The target is a four-helix bundle protein from the PVC group of bacteria, possibly one domain of a longer chain: MPENSKKYDLEERTFEFARDVRVFVRKLKKDIPNIEDSKQLVRASGSVGANYIEANEALSKKDFIMRIKICRKEAKESVFWLKLISAEDDSSLEKERQRLLQEGI

The starting binder is a nanobody of 116 residues: EVKLVESGGGLVQPGGSLRLSCAASGSISSFAAIGWYRQTPGKQRDLVADIKNNGGTFYGDSVKGRFTISRDNTKNTVYLQMNSLKPEDTAVYYCYGLHLFESDYWGQGTQVTVSS

Co-folded model of the target and the binder:
């Protein structure tokens, strides 16, 4: 089945986002700005999924909301780093950057 | 753009039932939770019920056992079945969506009045 056939499963969706970020980052040119920005992107995108898993384990509504807001913050941070990263002249890599931007938005 | 539109409110006698619907104009797949809050004049909005993306639910203490929340993903709609209604349930009921990525979404509200 296609990986996106479970789009109503946010645990799977957030995991796939983090995985796809890692694939994208491995293809980037390794200049100093891209290396530093990629470290932040990898951390933030993984944190979205990790905090969503924690949210699903929450015992109270208040704790659930707190964890979801952390996920929201980390997703916005992921978008920020994606906007800073340069795919330069690689058009397929630029397409992937734009797709990941849309997913994080 | 996602909009939340409530329906199903009205006037009912104590002990009666109503079913509220909240229809989303777009996909509800990015909502971590969607459900209802209610507000009486002069008071803050209180959680009535919501349903999480994974199917788990929260209910306010005053409605447990009487109200049931459910979701139909194919219709992008969340339902609140309200049974054994009491005058204390009289309020404006707002659909509310806790979005994973964007600011929260609120509906326009639907009036529920429980009076003999």
């Amino acid at each position: 089945m296609p990986e996106n056939s479970k789009k109503y499963d946010l645990e799977e969706r957030t995991f796939e986002f983090a995985r796809d970020v890692r694939v994208f980052v491995r293809k980037l040119k390794k200049d100093i700005p891209n290396i530093e920005d990629s470290k932040q992107l990898v951390r933030a995108s993984g944190s979205v999924g990790a905090n969503y898993i924690e949210a699903n384990e929450a015992l109270s509504k208040k704790d659930f909301i707190m964890r979801i807001k952390i996920c929201r913050k980390e997703a916005k941070e992921s978008v920020f780093w994606l906007k800073l990263i340069s795919a330069e002249d690689d058009s397929s890599l630029e397409k992937e950057r734009q797709r990941l931007l849309q997913e994080g938005i | 753009e996602v909009k939340l539109v409530e329906s199903g409110g009205g006037l009912v006698q104590p002990g009666g039932s109503l079913r509220l619907s909240c229809a989303a104009s777009g996909s509800i797949s990015s909502f971590a939770a969607i459900g209802w809050y209610r507000q009486t004049p002069g008071k803050q909005r209180d959680l009535v019920a919501d349903i999480k993306n994974n199917g788990g639910t929260f209910y306010g203490d005053s409605v447990k056992g009487r109200f049931t929340i459910s979701r139909d993903n194919t219709k992008n709609t969340v339902y609140l079945q309200m049974n054994s209604l009491k005058p204390e349930d009289t309020a404006v009921y707002y659909c509310y969506g806790l979005h994973l990525f964007e600011s929260d979404y609120w509906g326009q509200g639907t009036q529920v009045t429980v009076s003999s």

The site is mostly helical. It includes the target's hydrophobic L10, Y52, F64, I65, I68, C71 and A75, its positively charged K7, R13, K61 and R72, and the loop residues Y8 and I105. The nanobody meets it with all three binding loops (CDR1, CDR2 and CDR3) and some framework. Numbering is sequential along each chain, with no antibody scheme.

Every structure and binding outcome here comes from computation, and none from experiment. Each variant is compared with the parent sequence, the best design up to that point, and every replacement is in the binder.

What does S30K do in CDR1?

Result: It is expected to enhance affinity greatly, and becomes the parent sequence. The serine made a hydrogen bond to the target's R13. The lysine lies along the target's R13 and E103 and hydrogen-bonds to the backbone of Q102, E103 and I105, while binder S29 takes over the bond to R13. Reaching those backbone oxygens seems to outweigh having two positive charges close together.

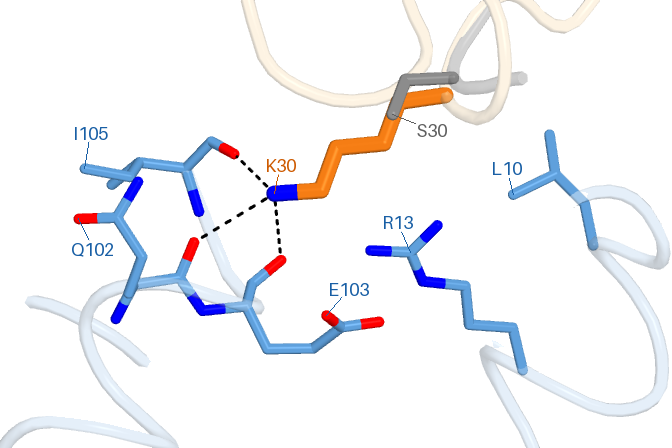
S30K near the target's R13, Q102, E103 and I105, with the old side chain gray, the new one orange and target residues blue. Dashes in these pictures mark polar contacts in a single prediction; the description keeps to bonds found in a majority of the models.

How does L100R fare in CDR3?

Result: Predicted binding is much weaker, and the model finds no reliable placement for the binder. The leucine sat among the target's L10, Y52, I68 and C71, a largely nonpolar pocket where burying a charge would probably be costly.

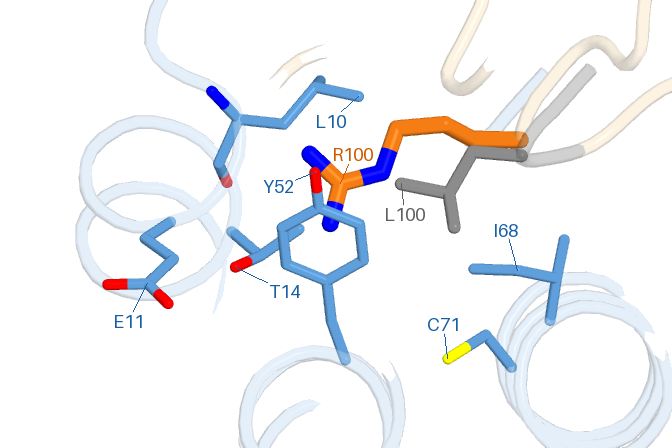
L100R laid onto the earlier design's pose, with the target's L10, Y52, I68 and C71.

What about S103G, further along CDR3?

Result: Predicted binding is about the same, so the parent sequence stays. The serine only grazed the target's R72. The glycine's backbone hydrogen-bonds to that arginine, but binder E102 loses its own backbone bond there, which looks like an even trade.

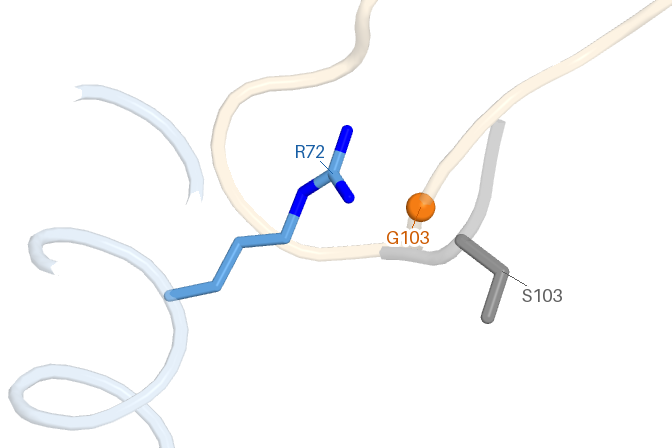
S103G beside the target's R72.

What happens with K52R/L98I, in CDR2 and CDR3?

Result: This variant is a far poorer predicted binder, with no dependable pose. Binder K52 rested against the target's F64, and L98 covered F64, I65 and I68. Isoleucine branches closer to the backbone than leucine and may fit that patch less well, but the arginine could also be responsible.

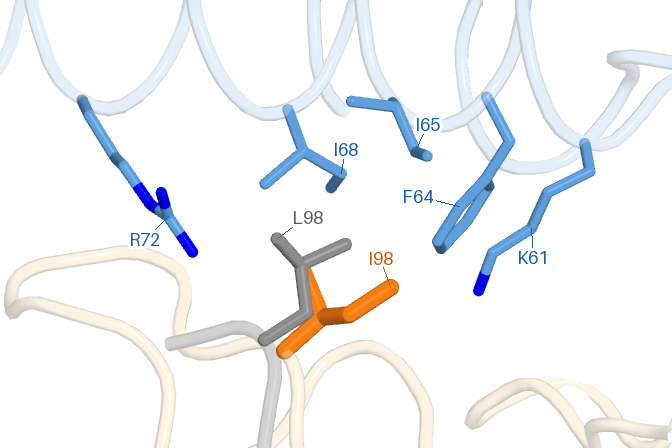
L98I with the target's F64, I65 and I68.

How does L100Y compare with the parent sequence?

Result: It is much less likely to bind, by the model, and its position on the target is uncertain. Tyrosine is bulkier than leucine and carries a polar hydroxyl. Taken with L100R, this suggests that the pocket between the target's L10, Y52, I68 and C71 has little room for large or polar groups.

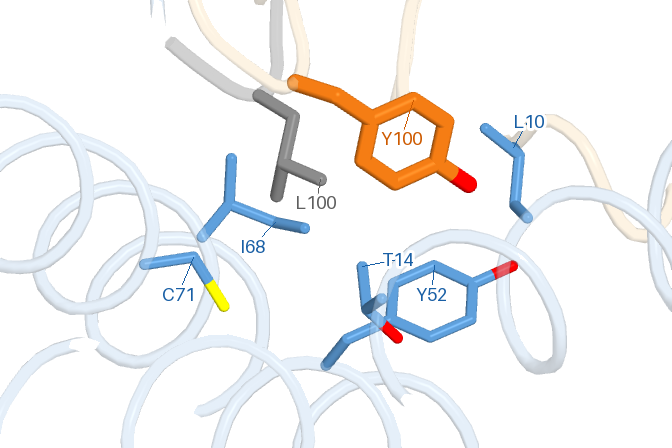
L100Y with the target's L10, Y52, I68 and C71.

What is the effect of H99R/E102D in CDR3?

Result: The pair is expected to reduce affinity sharply, and no trustworthy complex emerges. Both original residues hydrogen-bonded to the target's R72 through their backbones. A new side chain could keep such bonds in principle, so a changed loop shape or repulsion between arginines may be at work.

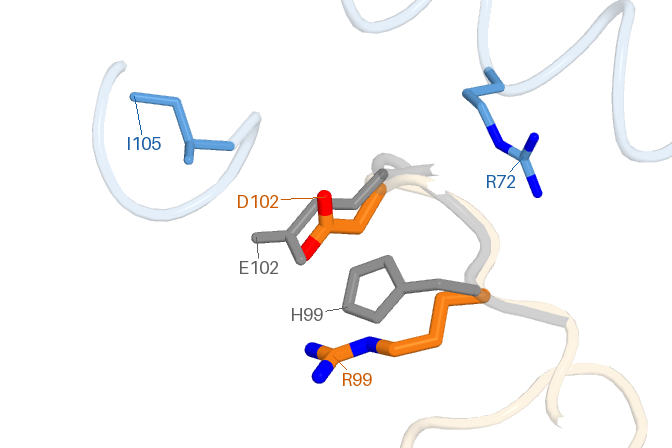
H99R/E102D near the target's R72 and I105.

And A33Y/H99Y, in CDR1 and CDR3?

Result: This variant is predicted to bind far worse, again without a settled pose. Binder A33 made only slight contact with the target's F64, and H99 had its backbone bond to R72. Either new ring might crowd the interface, and their effects cannot be separated.

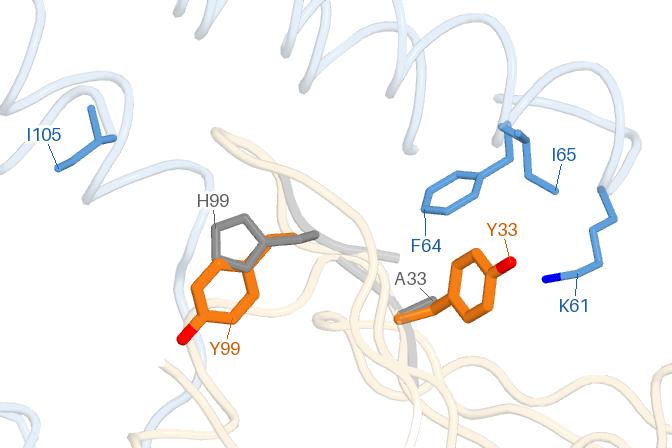
A33Y/H99Y with the target's K61, F64, I65 and I105.

What does K52I/N54L do in CDR2?

Result: Predicted affinity is essentially unchanged, and neither replacement is kept. Isoleucine leans on the target's F64 as the lysine did, suggesting that this contact needs no charge. Leucine makes fuller contact with the target's N56 than the asparagine did, with no net benefit.

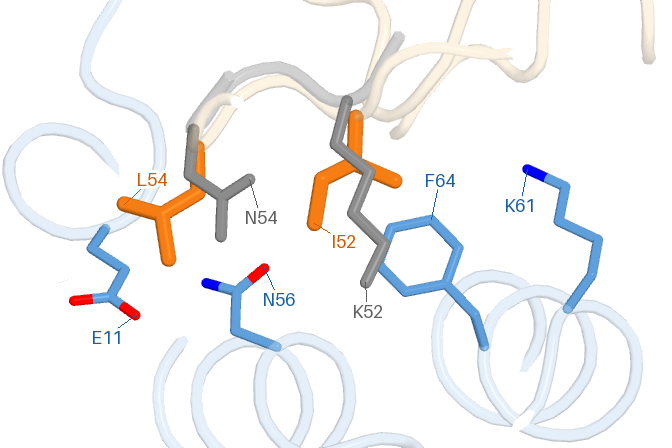
K52I/N54L with the target's N56, K61 and F64.

How does S29D/L100Y fare, in CDR1 and CDR3?

Result: Predicted binding is far weaker, and the binder cannot be placed with confidence. Binder S29 touched the target's Y8 and hydrogen-bonded to R13, a plausible partner for aspartate. L100Y alone already gave this outcome, so little can be learned about S29D.

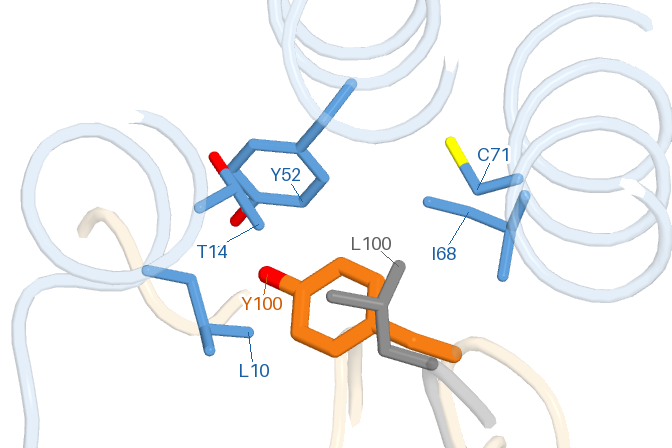
L100Y laid onto the earlier design's pose, with the target's L10, Y52, I68 and C71.

What happens with K30S/L98I, in CDR1 and CDR3?

Result: The variant is a much poorer predicted binder. Serine regains its hydrogen bond to the target's R13 but gives up the lysine's bonds to the backbone of Q102, E103 and I105. Isoleucine keeps the target's F64 and I68 but loses I65. Undoing S30K could explain the drop by itself, so the share due to L98I is unclear.

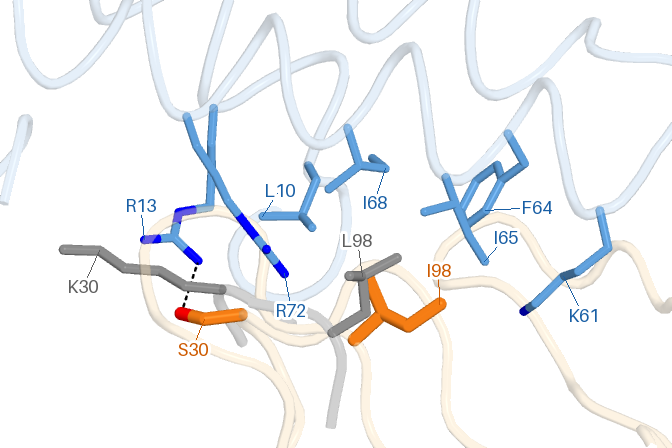
K30S/L98I with the target's R13, F64, I65 and I68.

What about N53S/D104Q, in CDR2 and CDR3?

Result: These replacements are expected to reduce affinity greatly. Binder N53 hydrogen-bonded to the backbone of the target's Y8 and L10, whereas the shorter serine bonds to the target's Y52. Binder D104 formed a salt bridge with the target's R72, which neutral glutamine only brushes. Either loss could matter.

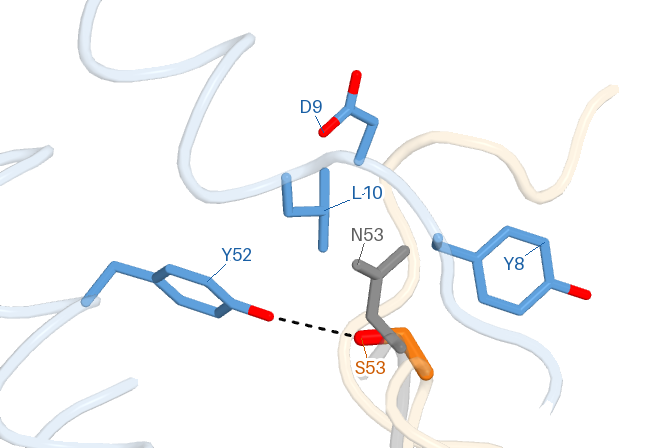
N53S with the target's Y8, L10 and Y52.

How does F31Y/L98F compare, in CDR1 and CDR3?

Result: It is far less likely to bind, by the model. Either ring at binder position 31 hardly reaches the target's L10. F98 keeps the target's F64, I65 and I68 and adds R72, but CDR1 loosens: S29 and K30 lose contacts with the target's R13, and K30 its bond to Q102. Added bulk may shift the loops.

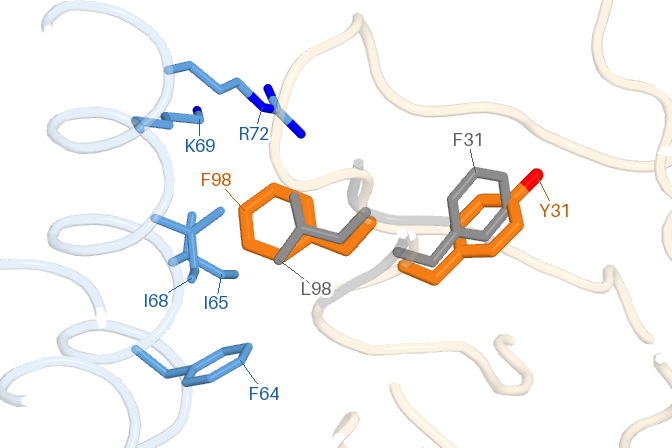
L98F and F31Y, with the target's F64, I65, I68 and R72.

What is the effect of S29A/L100I, in CDR1 and CDR3?

Result: Predicted binding is stronger, and this becomes the parent sequence. Alanine stays against the target's Y8 without the serine's hydrogen bond to R13. Isoleucine keeps the target's L10, Y52 and C71, loses I68 and gains a backbone-to-backbone hydrogen bond with R72. A compact nonpolar residue seems to suit the pocket, though either replacement could account for the gain.

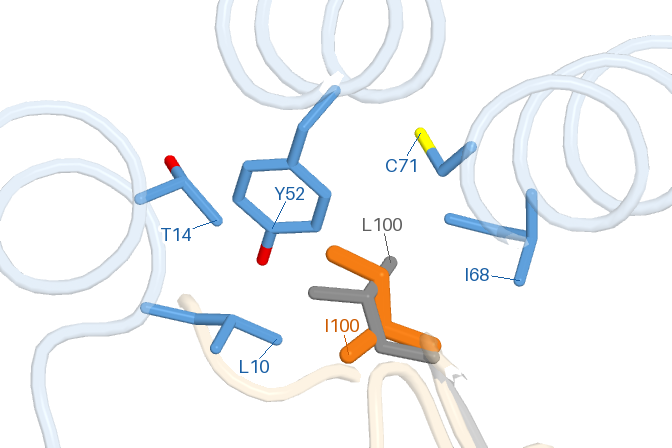
L100I with the target's L10, Y52, I68 and C71.

What does A29I/F101H do in the same two loops?

Result: It is predicted to bind much worse. Isoleucine extends beyond the target's Y8 to K7 and R13, while binder K30 loses its packing against R13. Histidine keeps the phenylalanine's contacts with the target's A75, G104 and I105 and adds hydrogen bonds to the backbone of E103 and G104. These added contacts do not explain the drop, though a more polar ring may suit this spot poorly.

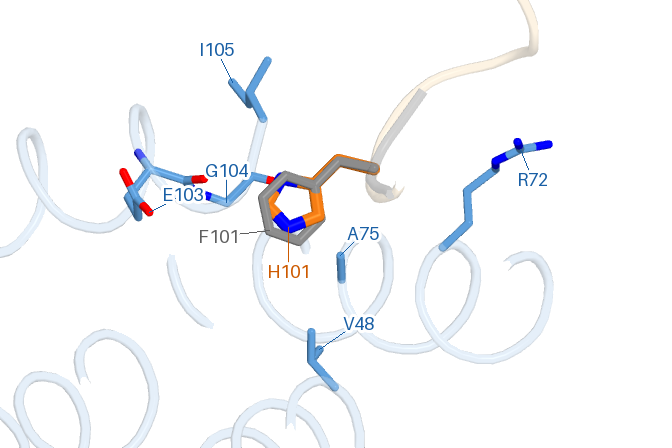
F101H with the target's A75, E103, G104 and I105.

How does K30R/K52Q fare, in CDR1 and CDR2?

Result: Predicted binding holds roughly level, and the parent sequence is retained. Arginine keeps the hydrogen bonds to the target's E103 and I105 backbone, though not to Q102. Glutamine still rests against the target's F64 and adds a hydrogen bond to K61. Both appear to cover much of what the lysines did.

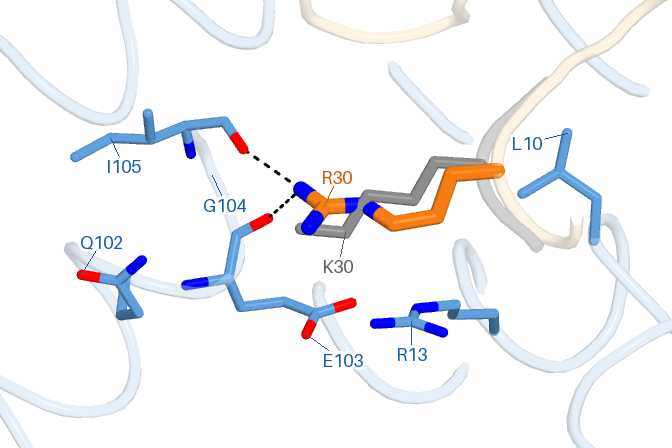
K30R with the target's R13, Q102, E103 and I105.

What happens with A32D/L98Y, in CDR1 and CDR3?

Result: The variant is a far poorer predicted binder, with no convincing pose. Binder A32 and L98 both lay against the target's F64 and I68, with L98 also reaching I65. A charge and a large polar ring each seem ill matched to this hydrophobic patch.

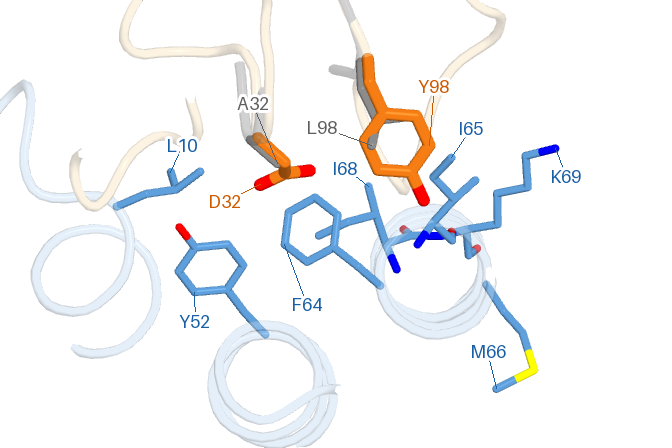
A32D/L98Y laid onto the earlier design's pose, with the target's F64, I65 and I68.

And F31V/E102D, in CDR1 and CDR3?

Result: The pair is expected to enhance affinity, and becomes the parent sequence. Valine, like the phenylalanine, scarcely meets the target's L10. Aspartate loses the glutamate's backbone bond to the target's R72 and only skirts R72 and K76. Binder I28 and A29 now lie against the target's K7, with A29 leaving Y8, so the benefit may come indirectly from CDR1 resettling. The result also casts suspicion on H99R in the earlier H99R/E102D variant.

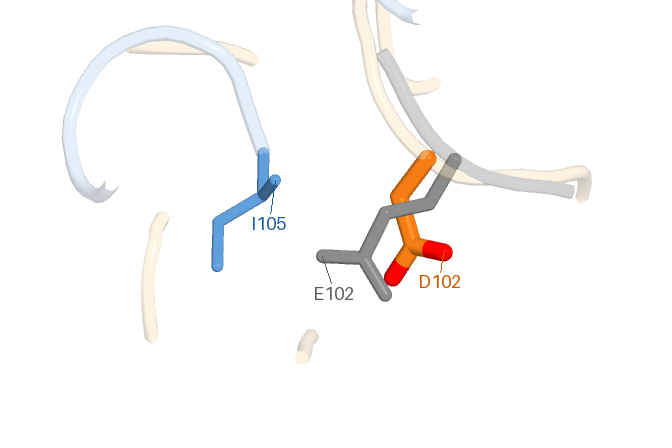
E102D near the target's I105.

How does N53T/F101Y compare, in CDR2 and CDR3?

Result: Predicted binding is much weaker. In this parent sequence, N53 hydrogen-bonds to the backbone of the target's K7, D9 and L10. Threonine bonds to the target's Y52 instead, as serine did. Y101 loses the phenylalanine's contact with the target's V48, and binder I28 and A29 come away from K7. Either replacement, or both, could be the cause.

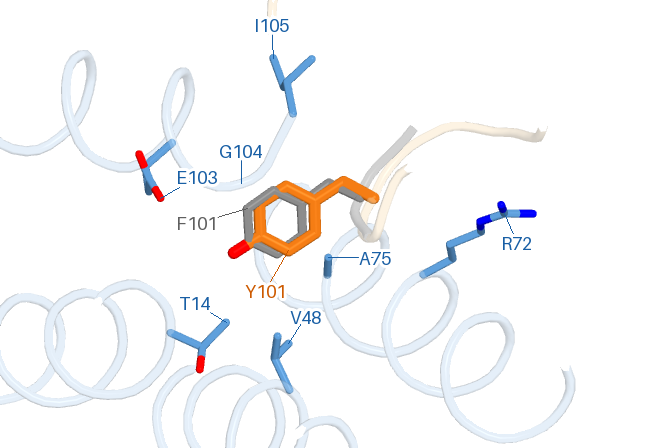
F101Y with the target's V48, A75, G104 and I105.

What is the effect of S103W in CDR3?

Result: It is about as likely to bind, by the model, and is not kept. The serine now has a backbone hydrogen bond to the target's R72, which tryptophan reduces to a glancing contact. With glycine also neutral, this side chain seems to matter little.

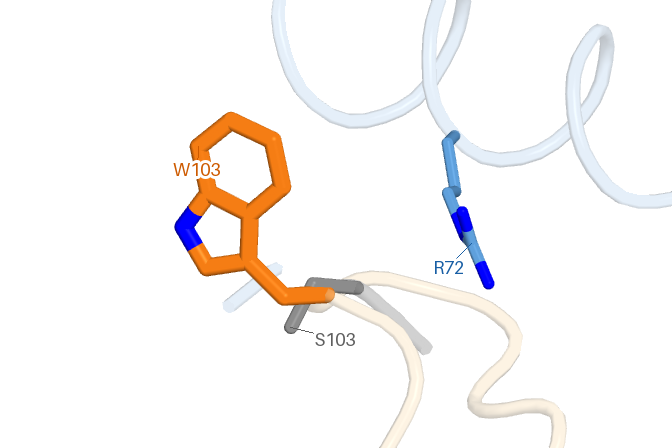
S103W beside the target's R72.

The best design overall carries S29A/S30K/F31V/L100I/E102D. It is a far better predicted binder than the start, and its interface is modelled with confidence: EVKLVESGGGLVQPGGSLRLSCAASGSIAKVAAIGWYRQTPGKQRDLVADIKNNGGTFYGDSVKGRFTISRDNTKNTVYLQMNSLKPEDTAVYYCYGLHIFDSDYWGQGTQVTVSS

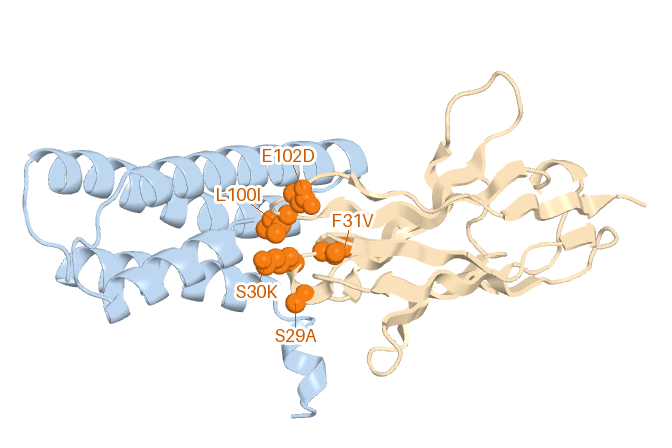
The final complex, with the target pale blue, the binder pale orange and side chains that differ from the start as orange spheres.

So what does this target want from a binder? The predictions favor a long, positively charged side chain at binder position 30 that reaches the target's backbone around E103 and I105. Lysine there is the only gain traced to a single replacement, and arginine appears acceptable. They also favor a compact aliphatic residue at binder position 100, isoleucine or leucine, against the target's L10, Y52 and C71. Arginine and tyrosine should be avoided there.

The remaining preferences rest on paired replacements and are less certain. The predictions favor keeping binder A32 and L98 over the target's F64, I65 and I68 patch, and F101 against V48, A75 and I105, with no added bulk, charge or polar ring. They also favor binder N53 for bonding to the target's backbone near L10, where serine and threonine fall short, and H99 and D104 for holding the target's R72. The salt bridge from binder D50 to the target's K61 persists but was never tested. Binder positions 52, 54 and 103 look more forgiving, and extra contacts alone are no promise of stronger predicted binding.